# Nanobody substitutions against a Flavobacteriaceae helix-turn-helix domain-containing protein

Target sequence: MSESFSLELKNKLEHLMSSEKLYLRHELRLDDIAELLDISRHHASQVINENFNLNFYDFVNAYRIEEAKAKLCSGFENSSESISDIAYQCGFNNRVSFYKAFKKITHTTPTEFMIRAA

Starting nanobody, numbered sequentially along the chain: QVQLVESGGGLVQSGDSLRLSCTASGRTSIINLMGWYRQAPGKRRELVADILFGGVTFYADSVKGRFTISRDNTKDTVYLQMNSLKPEDTAVYYCNAGDIRDSEQYWGKGTQVTVSS

Folding the sequences together gives this model.
Amino acid sequence: MSESFSLELKNKLEHLMSSEKLYLRHELRLDDIAELLDISRHHASQVINENFNLNFYDFVNAYRIEEAKAKLCSGFENSSESISDIAYQCGFNNRVSFYKAFKKITHTTPTEFMIRAA
Amino acid sequence: QVQLVESGGGLVQSGDSLRLSCTASGRTSIINLMGWYRQAPGKRRELVADILFGGVTFYADSVKGRFTISRDNTKDTVYLQMNSLKPEDTAVYYCNAGDIRDSEQYWGKGTQVTVSS
């Protein structure tokens, strides 16, 4: 695909992620991105890889982990809300996948990050 | 390597506004996450706001609606517009930048923001 078209799709994808917070959807699939951009699944993967140098999973998790960082810093200290609750609110289906993604991106655990904020 | 230089801190009154800037230099093409942390006396450093891929923003609840992060990718500069400042916003504000792909993070030296009542 041409550079100008790829850039157009990149901008549209970024807008969809920010305005609709697609990354919070637990069942978000690459096929969903492809449908929203009106392109093949292969081209959706290509747009993400070429413009962000990430696969789909890591791309989505970048947004999810940023949301989690914000929640861990904000009001977590005043509630019975668990780290698992925050992970679920951020689109993760289980604690293991959340911790793995959090550690990959932040180089710390959610617990350690939260203690710094407190 | 990447260097970050903050500016725009100062002493202001409660209710005032202040705008912080952070300019990155060096190998800036690898940076895809920039943001602001703050550290008040006797407290740990905490996230204030992040901007991912130059477009999508995330905020601590304590600053939502009052602070706005934005990025000028043509100048490798991130801004923090701070409105309706409160004494509890008093802290050293640090610019942070990184590449989420390979874990390198860069920090500025910080700029002091002091909000008097």

Every structure and every effect on binding described here comes from computation rather than experiment.

## D50E

Is the D50E variant predicted to bind better or worse than the template, meaning the best design so far?

Worse, so the starting design remains the template. The binder's Asp50, in CDR2, forms a salt bridge with target Lys69 while resting against the like-charged Glu66. Glutamate keeps the bridge and the unfavorable neighbor but loses the packing, which suggests that the shorter acid fits better.

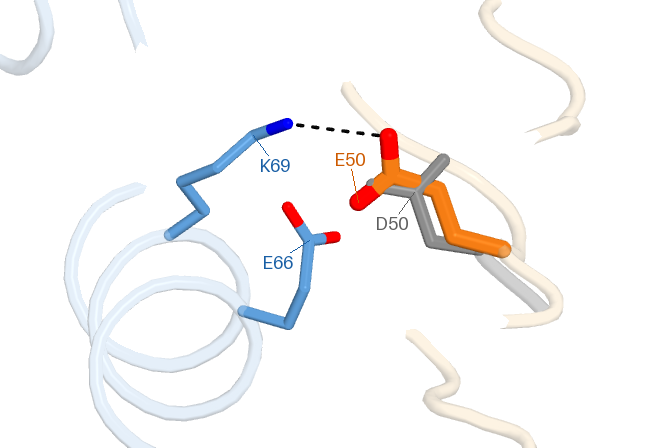
D50E beside target Glu66 and Lys69, with the old side chain gray, the new one orange and target residues blue. Each close-up shows one of several predicted models, with close polar atoms joined by dashes; only those that persist from model to model count as bonds in the text.

## F58H

Does the F58H variant show enhanced affinity in the model?

No, greatly diminished. The binder's Phe58, in CDR2, lies against target Tyr23, Tyr63, Glu66 and Glu67. With histidine, no reliable binding arrangement emerges, perhaps because a smaller, more polar ring covers this surface poorly.

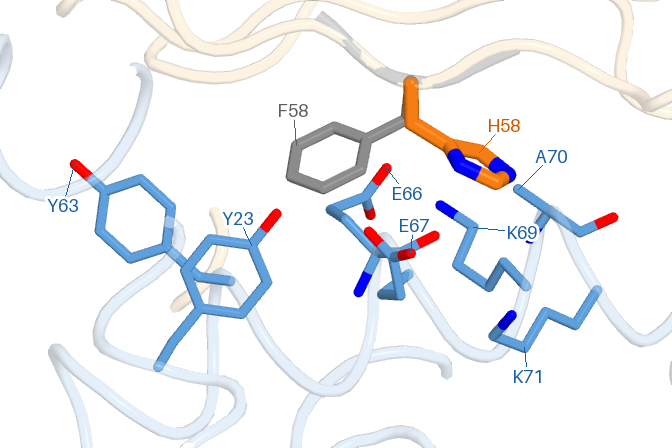
F58H laid onto the template's pose, near target Tyr23, Tyr63, Glu66 and Glu67.

## F53S

Would the F53S variant be expected to bind less well than the template?

Yes, much weaker binding is predicted. The binder's Phe53, in CDR2, nestles among target Phe52, Leu54, Phe59, Ala62 and Tyr63. Serine is small and polar, so it presumably leaves this hydrophobic patch unfilled, and the binder's placement becomes uncertain.

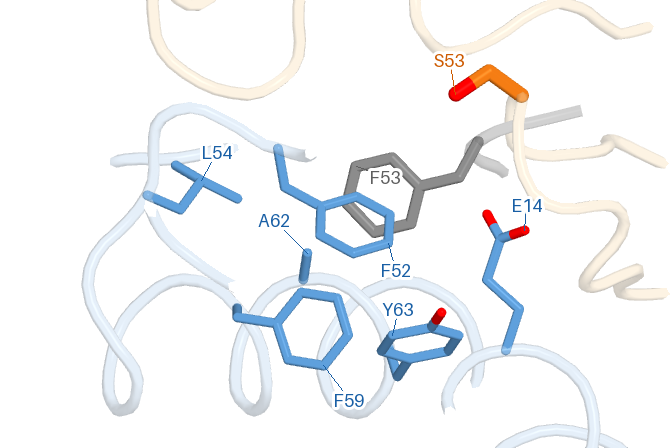
F53S laid onto the template's pose, among target Phe52, Leu54, Phe59, Ala62 and Tyr63.

## D50R

Is the D50R variant a gain or a loss for predicted binding?

Seemingly a loss. Arginine might be expected to suit target Glu66, but it cannot replace the salt bridge from the binder's Asp50 to Lys69. The binder adopts a different pose, in which Arg50 pairs with target Glu14 and sits near the like-charged Lys10.

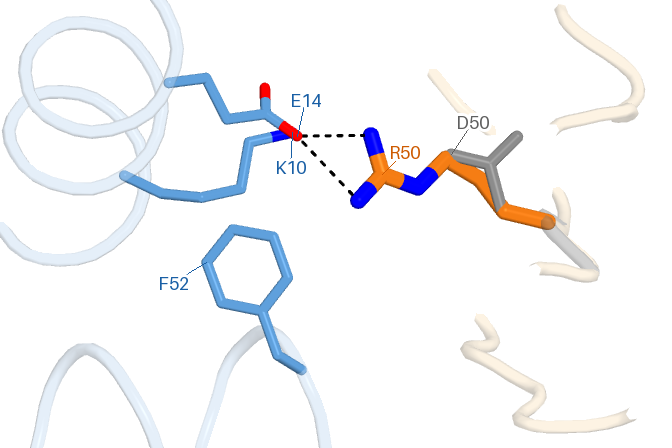
D50R with the old binder laid onto the new pose, near target Lys10, Glu14 and Phe52.

## L52S

Would the L52S variant bind better or worse than the template, by prediction?

Far worse. The binder's Leu52, in CDR2, covers Ala62 and Tyr63 on a target helix. The serine variant has no dependable pose, probably because it gives up that nonpolar coverage.

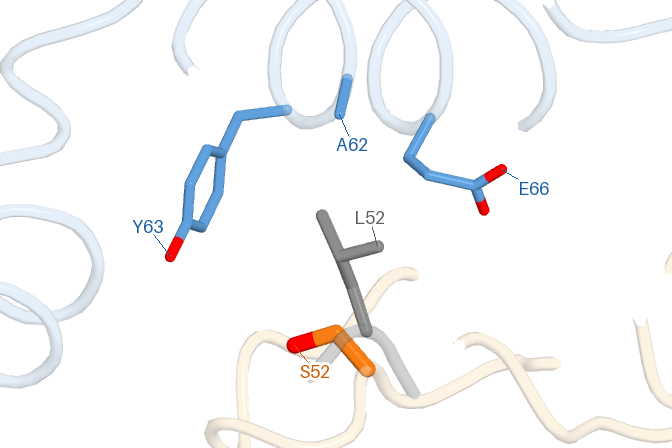
L52S laid onto the template's pose, beside target Ala62, Tyr63 and Glu66.

## F58R

Is computed affinity enhanced in the F58R variant?

No, it is sharply diminished. Target Glu66 and Glu67 could in principle welcome a positive charge, yet the model cannot place this variant with confidence. As with histidine, the likely cost is losing the binder's phenyl ring against those residues and the neighboring tyrosines.

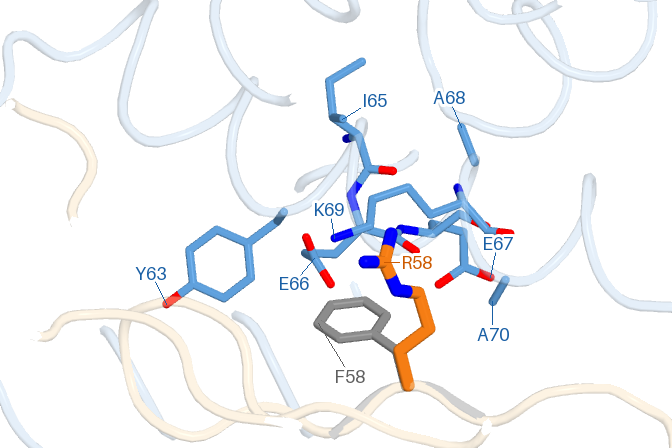
F58R laid onto the template's pose, near target Tyr63, Glu66, Glu67 and Lys69.

## L33Q

Is the L33Q variant predicted to bind less well than the template?

Yes, weaker binding is expected. The binder's Leu33, in CDR1, leans on target Glu66, whereas glutamine makes no lasting contact with the target. A flexible, polar side chain may be a poor fit here.

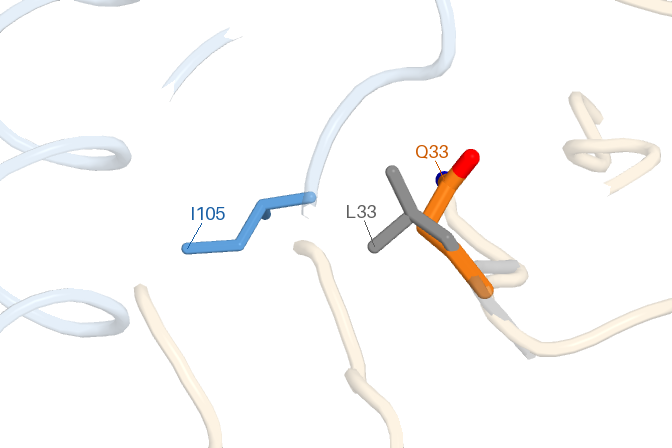
L33Q with the old binder laid onto the new pose, near target Ile105.

## L52V, F58Y and S103T

Does the variant combining L52V, F58Y and S103T come out as a gain or a loss?

Seemingly a large loss in predicted binding, with no trustworthy pose. Valine shortens the side chain covering target Ala62 and Tyr63, tyrosine adds a hydroxyl to the ring at binder position 58, and threonine adds a methyl where CDR3 grazes target His107. The responsibility cannot be assigned to any one of them.

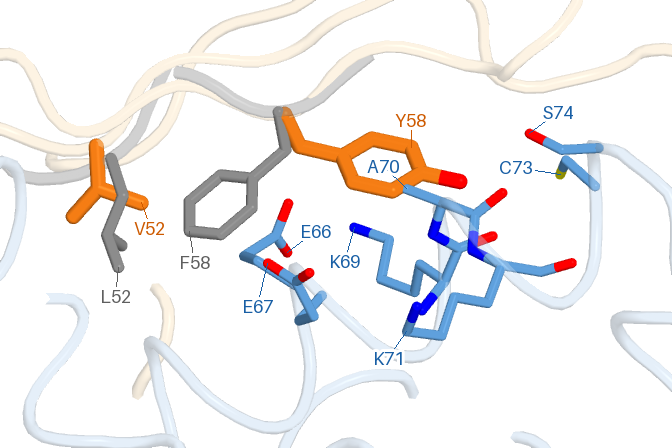
F58Y and L52V laid onto the template's pose, near target Glu66, Lys69, Ala70 and Cys73.

## L33I

Is the L33I variant expected to bind better or worse than the template?

Better, and it becomes the new template. Where leucine rests on target Glu66, isoleucine only brushes Glu66 and Lys69, and the binder's framework Arg44 now lies near the like-charged target Arg116. These contacts do not explain the gain. In this template the binder's Phe58 also sits differently, against target Lys69, Ala70, Cys73 and Phe113.

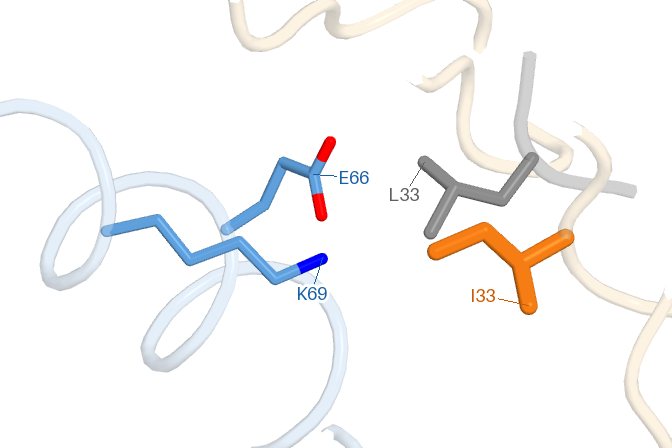
L33I beside target Glu66 and Lys69.

## I100L

Does the I100L variant show enhanced affinity in the prediction?

No, greatly diminished. The binder's Ile100, in CDR3, sits against target Ile105, and with leucine no convincing complex forms. The two side chains are equally large and similarly hydrophobic, so the position of the branch may matter, for packing or for the shape of the loop.

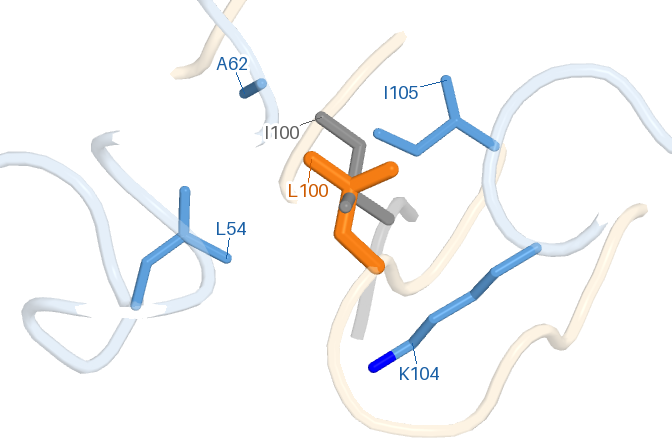
I100L near target Leu54, Ala62, Lys104 and Ile105.

## D50Y, G54Y and F58G

Would weaker binding be expected from the variant carrying D50Y, G54Y and F58G?

Yes, far weaker binding is predicted, and the pose is unresolved. These CDR2 substitutions remove the acid paired with target Lys69, put a bulky ring where glycine skims target Glu14 and Tyr63, and delete the ring covering target Ala70, Cys73 and Phe113. Any of them could contribute.

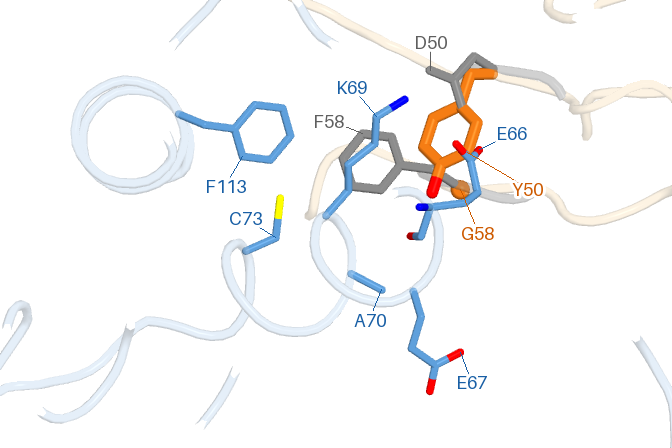
F58G and D50Y laid onto the template's pose, near target Glu66, Lys69, Ala70, Cys73 and Phe113.

## G98E, R101K and D102L

Is the variant with G98E, R101K and D102L a gain or a loss in the model?

Seemingly a gain, and all three CDR3 substitutions enter the template. Unlike glycine, Glu98 reaches the target, touching Ile105 and His107 and hydrogen bonding to the latter. Lys101 gives up arginine's hydrogen bond to target Asn53 and only skirts Asn53, Leu54 and Lys104. Position 102 makes no steady contact before or after.

Elsewhere, the binder's Ile33 settles against target Glu66, and its Tyr37 and Leu47 engage Lys69, while its Val56 and Phe58 lose some packing. The new reach from position 98 is a plausible benefit, but its effect is not isolated.

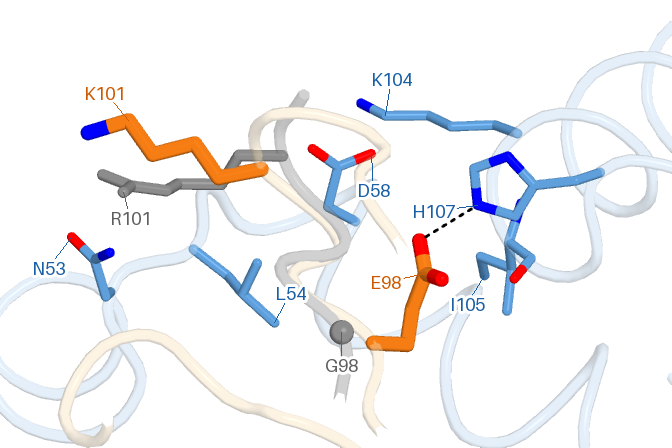
R101K and G98E near target Asn53, Leu54, Lys104, Ile105 and His107.

## L52D

Would the L52D variant be predicted to bind better or worse than the template?

Far worse, with no settled pose. The binder's Leu52 now contacts target Ala62, Tyr63 and Glu66. Aspartate, like serine, removes nonpolar bulk, and it may also be repelled by Glu66.

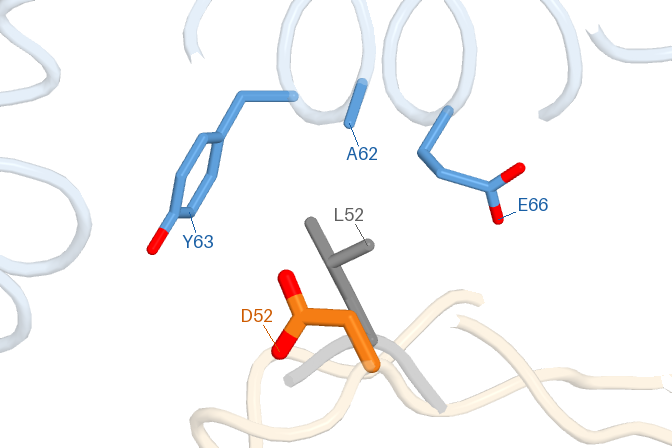
L52D laid onto the template's pose, beside target Ala62, Tyr63 and Glu66.

## F53Y, E98D and K101D

Does the variant with F53Y, E98D and K101D have enhanced computed affinity?

No, it is much diminished. The binder's Tyr53 leaves the hydrophobic patch that phenylalanine fills and merely grazes target Asn51. Asp98 keeps the hydrogen bond to target His107 but loses the packing, and Asp101 lands near the like-charged target Asp58. The binder's Ile100 also loses contact with target Asp58 and Ala62. Both the vacated patch and the repulsion may hurt, though their shares are unknown.

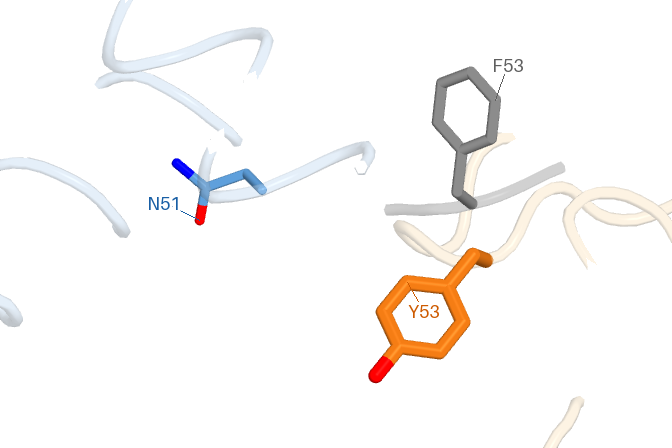
F53Y with the old binder laid onto the new pose, near target Asn51.

## E98R

Would the E98R variant be expected to bind less well than the template?

No, better binding is predicted, and the template takes on Arg98. Glutamate's contacts with target Ile105 and His107 give way to arginine lying along Thr106 and hydrogen bonding to its backbone. A long hydrogen-bond donor plausibly suits the carbonyls exposed at this helix end.

The binder's Val56 regains target Glu66 and its Phe58 regains Lys69 and Ala70, while its Ile33, Tyr37 and Arg44 lose contacts. Part of the benefit may therefore come from how the whole binder sits.

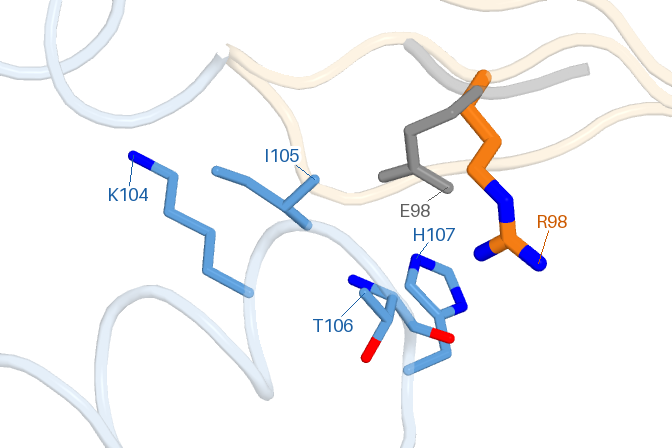
E98R beside target Lys104, Ile105, Thr106 and His107.

## N32W, F58W and S103N

Is the variant combining N32W, F58W and S103N a predicted gain or loss?

Seemingly a large loss. In CDR1, Trp32 keeps asparagine's hydrogen bond to the backbone of target Phe52 but spreads across the hydrophobic patch. The binder's Phe53 loses target Leu54 and Phe59, and its Leu52 loses Ala62, suggesting competition for the same surface.

Trp58 retains phenylalanine's contacts and adds target Glu66. Asn103 still bonds to target His107 but lacks serine's backbone-mediated bonds to Lys104 and His107. No single cause is established, but the added tryptophan contacts evidently do not compensate.

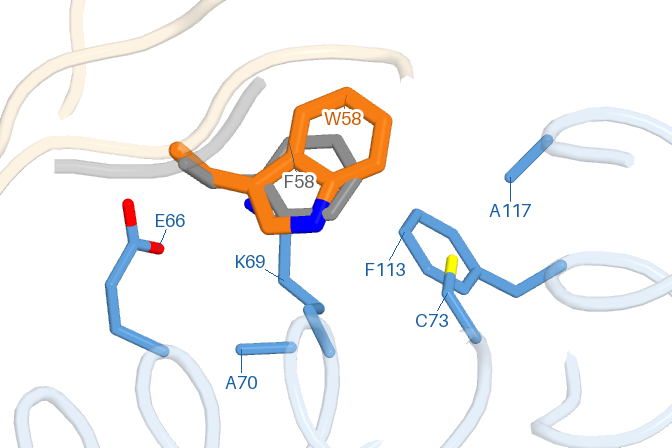
F58W against target Glu66, Lys69, Ala70, Cys73, Phe113 and Ala117.

## I30V

Is the I30V variant modelled as binding better or worse than the template?

Neither; it is about the same, and the template keeps Ile30. Both side chains at this CDR1 position only brush Asn53 in a target loop, so removing one carbon probably changes little.

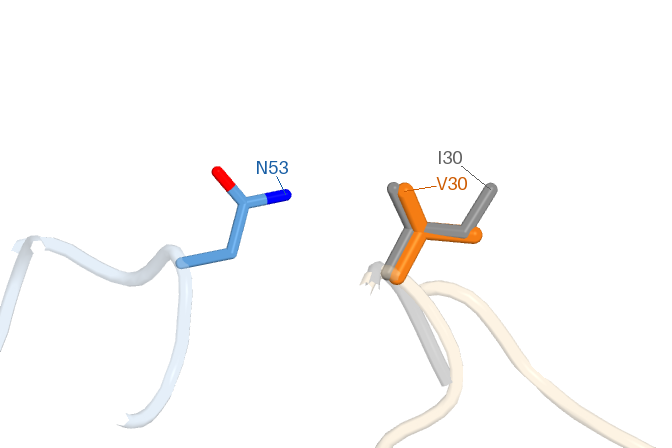
I30V beside target Asn53.

## I51E

Does the I51E variant show enhanced predicted affinity?

No, comparable, and the substitution is not carried forward. The binder's Ile51, in CDR2, has only a glancing contact with target Glu66, and glutamate has no persistent one. The backbone hydrogen bond from the binder's Gly54 to target Glu14 also disappears, apparently at little net cost.

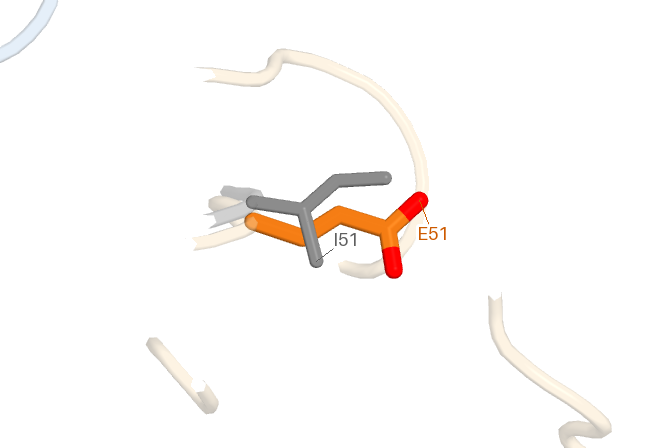
I51E, with no target residue close enough to be drawn.

## N32W, D50L and F53R

Is the variant with N32W, D50L and F53R predicted to bind less well than the template?

Yes, much weaker binding is expected, and no credible pose is found. Tryptophan adds bulk beside target Phe52 and Leu54, leucine cannot form the salt bridge to target Lys69, and arginine brings a charge to the hydrophobic patch. Each is a plausible liability, but they are not tested separately.

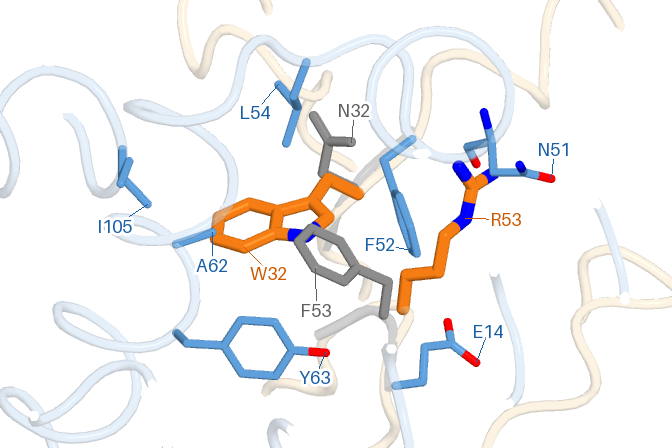
F53R and N32W laid onto the template's pose, near target Phe52, Leu54, Ala62 and Tyr63.

## L33I, G98R, R101K and D102L together

The best design overall carries these four substitutions. It is predicted to bind far better than the starting nanobody, with a confidently modelled interface.

Final sequence: QVQLVESGGGLVQSGDSLRLSCTASGRTSIINIMGWYRQAPGKRRELVADILFGGVTFYADSVKGRFTISRDNTKDTVYLQMNSLKPEDTAVYYCNARDIKLSEQYWGKGTQVTVSS

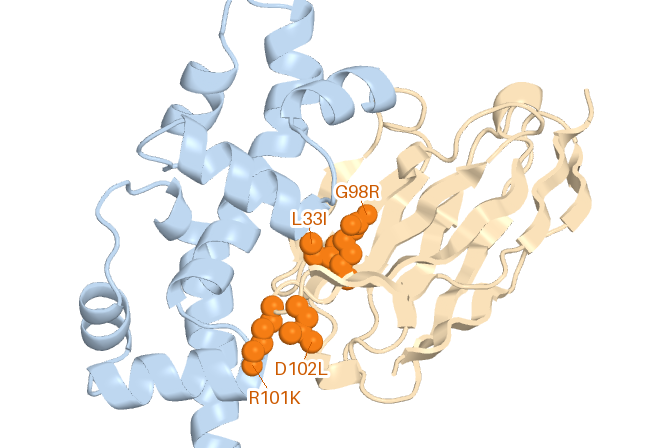
The whole final complex, with the target pale blue, the binder pale orange and the side chains that differ from the start as orange spheres.

## What this target wants from a binder

The predictions favor a hydrophobic CDR2 against the target's helices. The binder's Phe53 fills the patch formed by target Phe52, Leu54, Phe59, Ala62 and Tyr63, its Leu52 covers Ala62, Tyr63 and Glu66, and its Phe58 lies on Lys69, Ala70, Cys73 and Phe113. Beside them, the short acid Asp50 pairs with target Lys69, and isoleucine is preferred at binder position 33.

In CDR3, they favor the beta-branched Ile100 against target Leu54, Asp58, Ala62 and Ile105, and a long donor, Arg98, reaching the backbone of Thr106. The binder's small, polar Ser103 and Asn32 add hydrogen bonds to the target backbone. Binder positions 30 and 51 tolerate the substitutions tried.

The predictions argue against polar or charged replacements at binder positions 52, 53 and 58, glutamate or arginine at 50, glutamine at 33 and leucine at 100. Tryptophan at 32, an acid at 101 and other large aromatics at 53 or 58 are suspect too, though they appear only in combinations.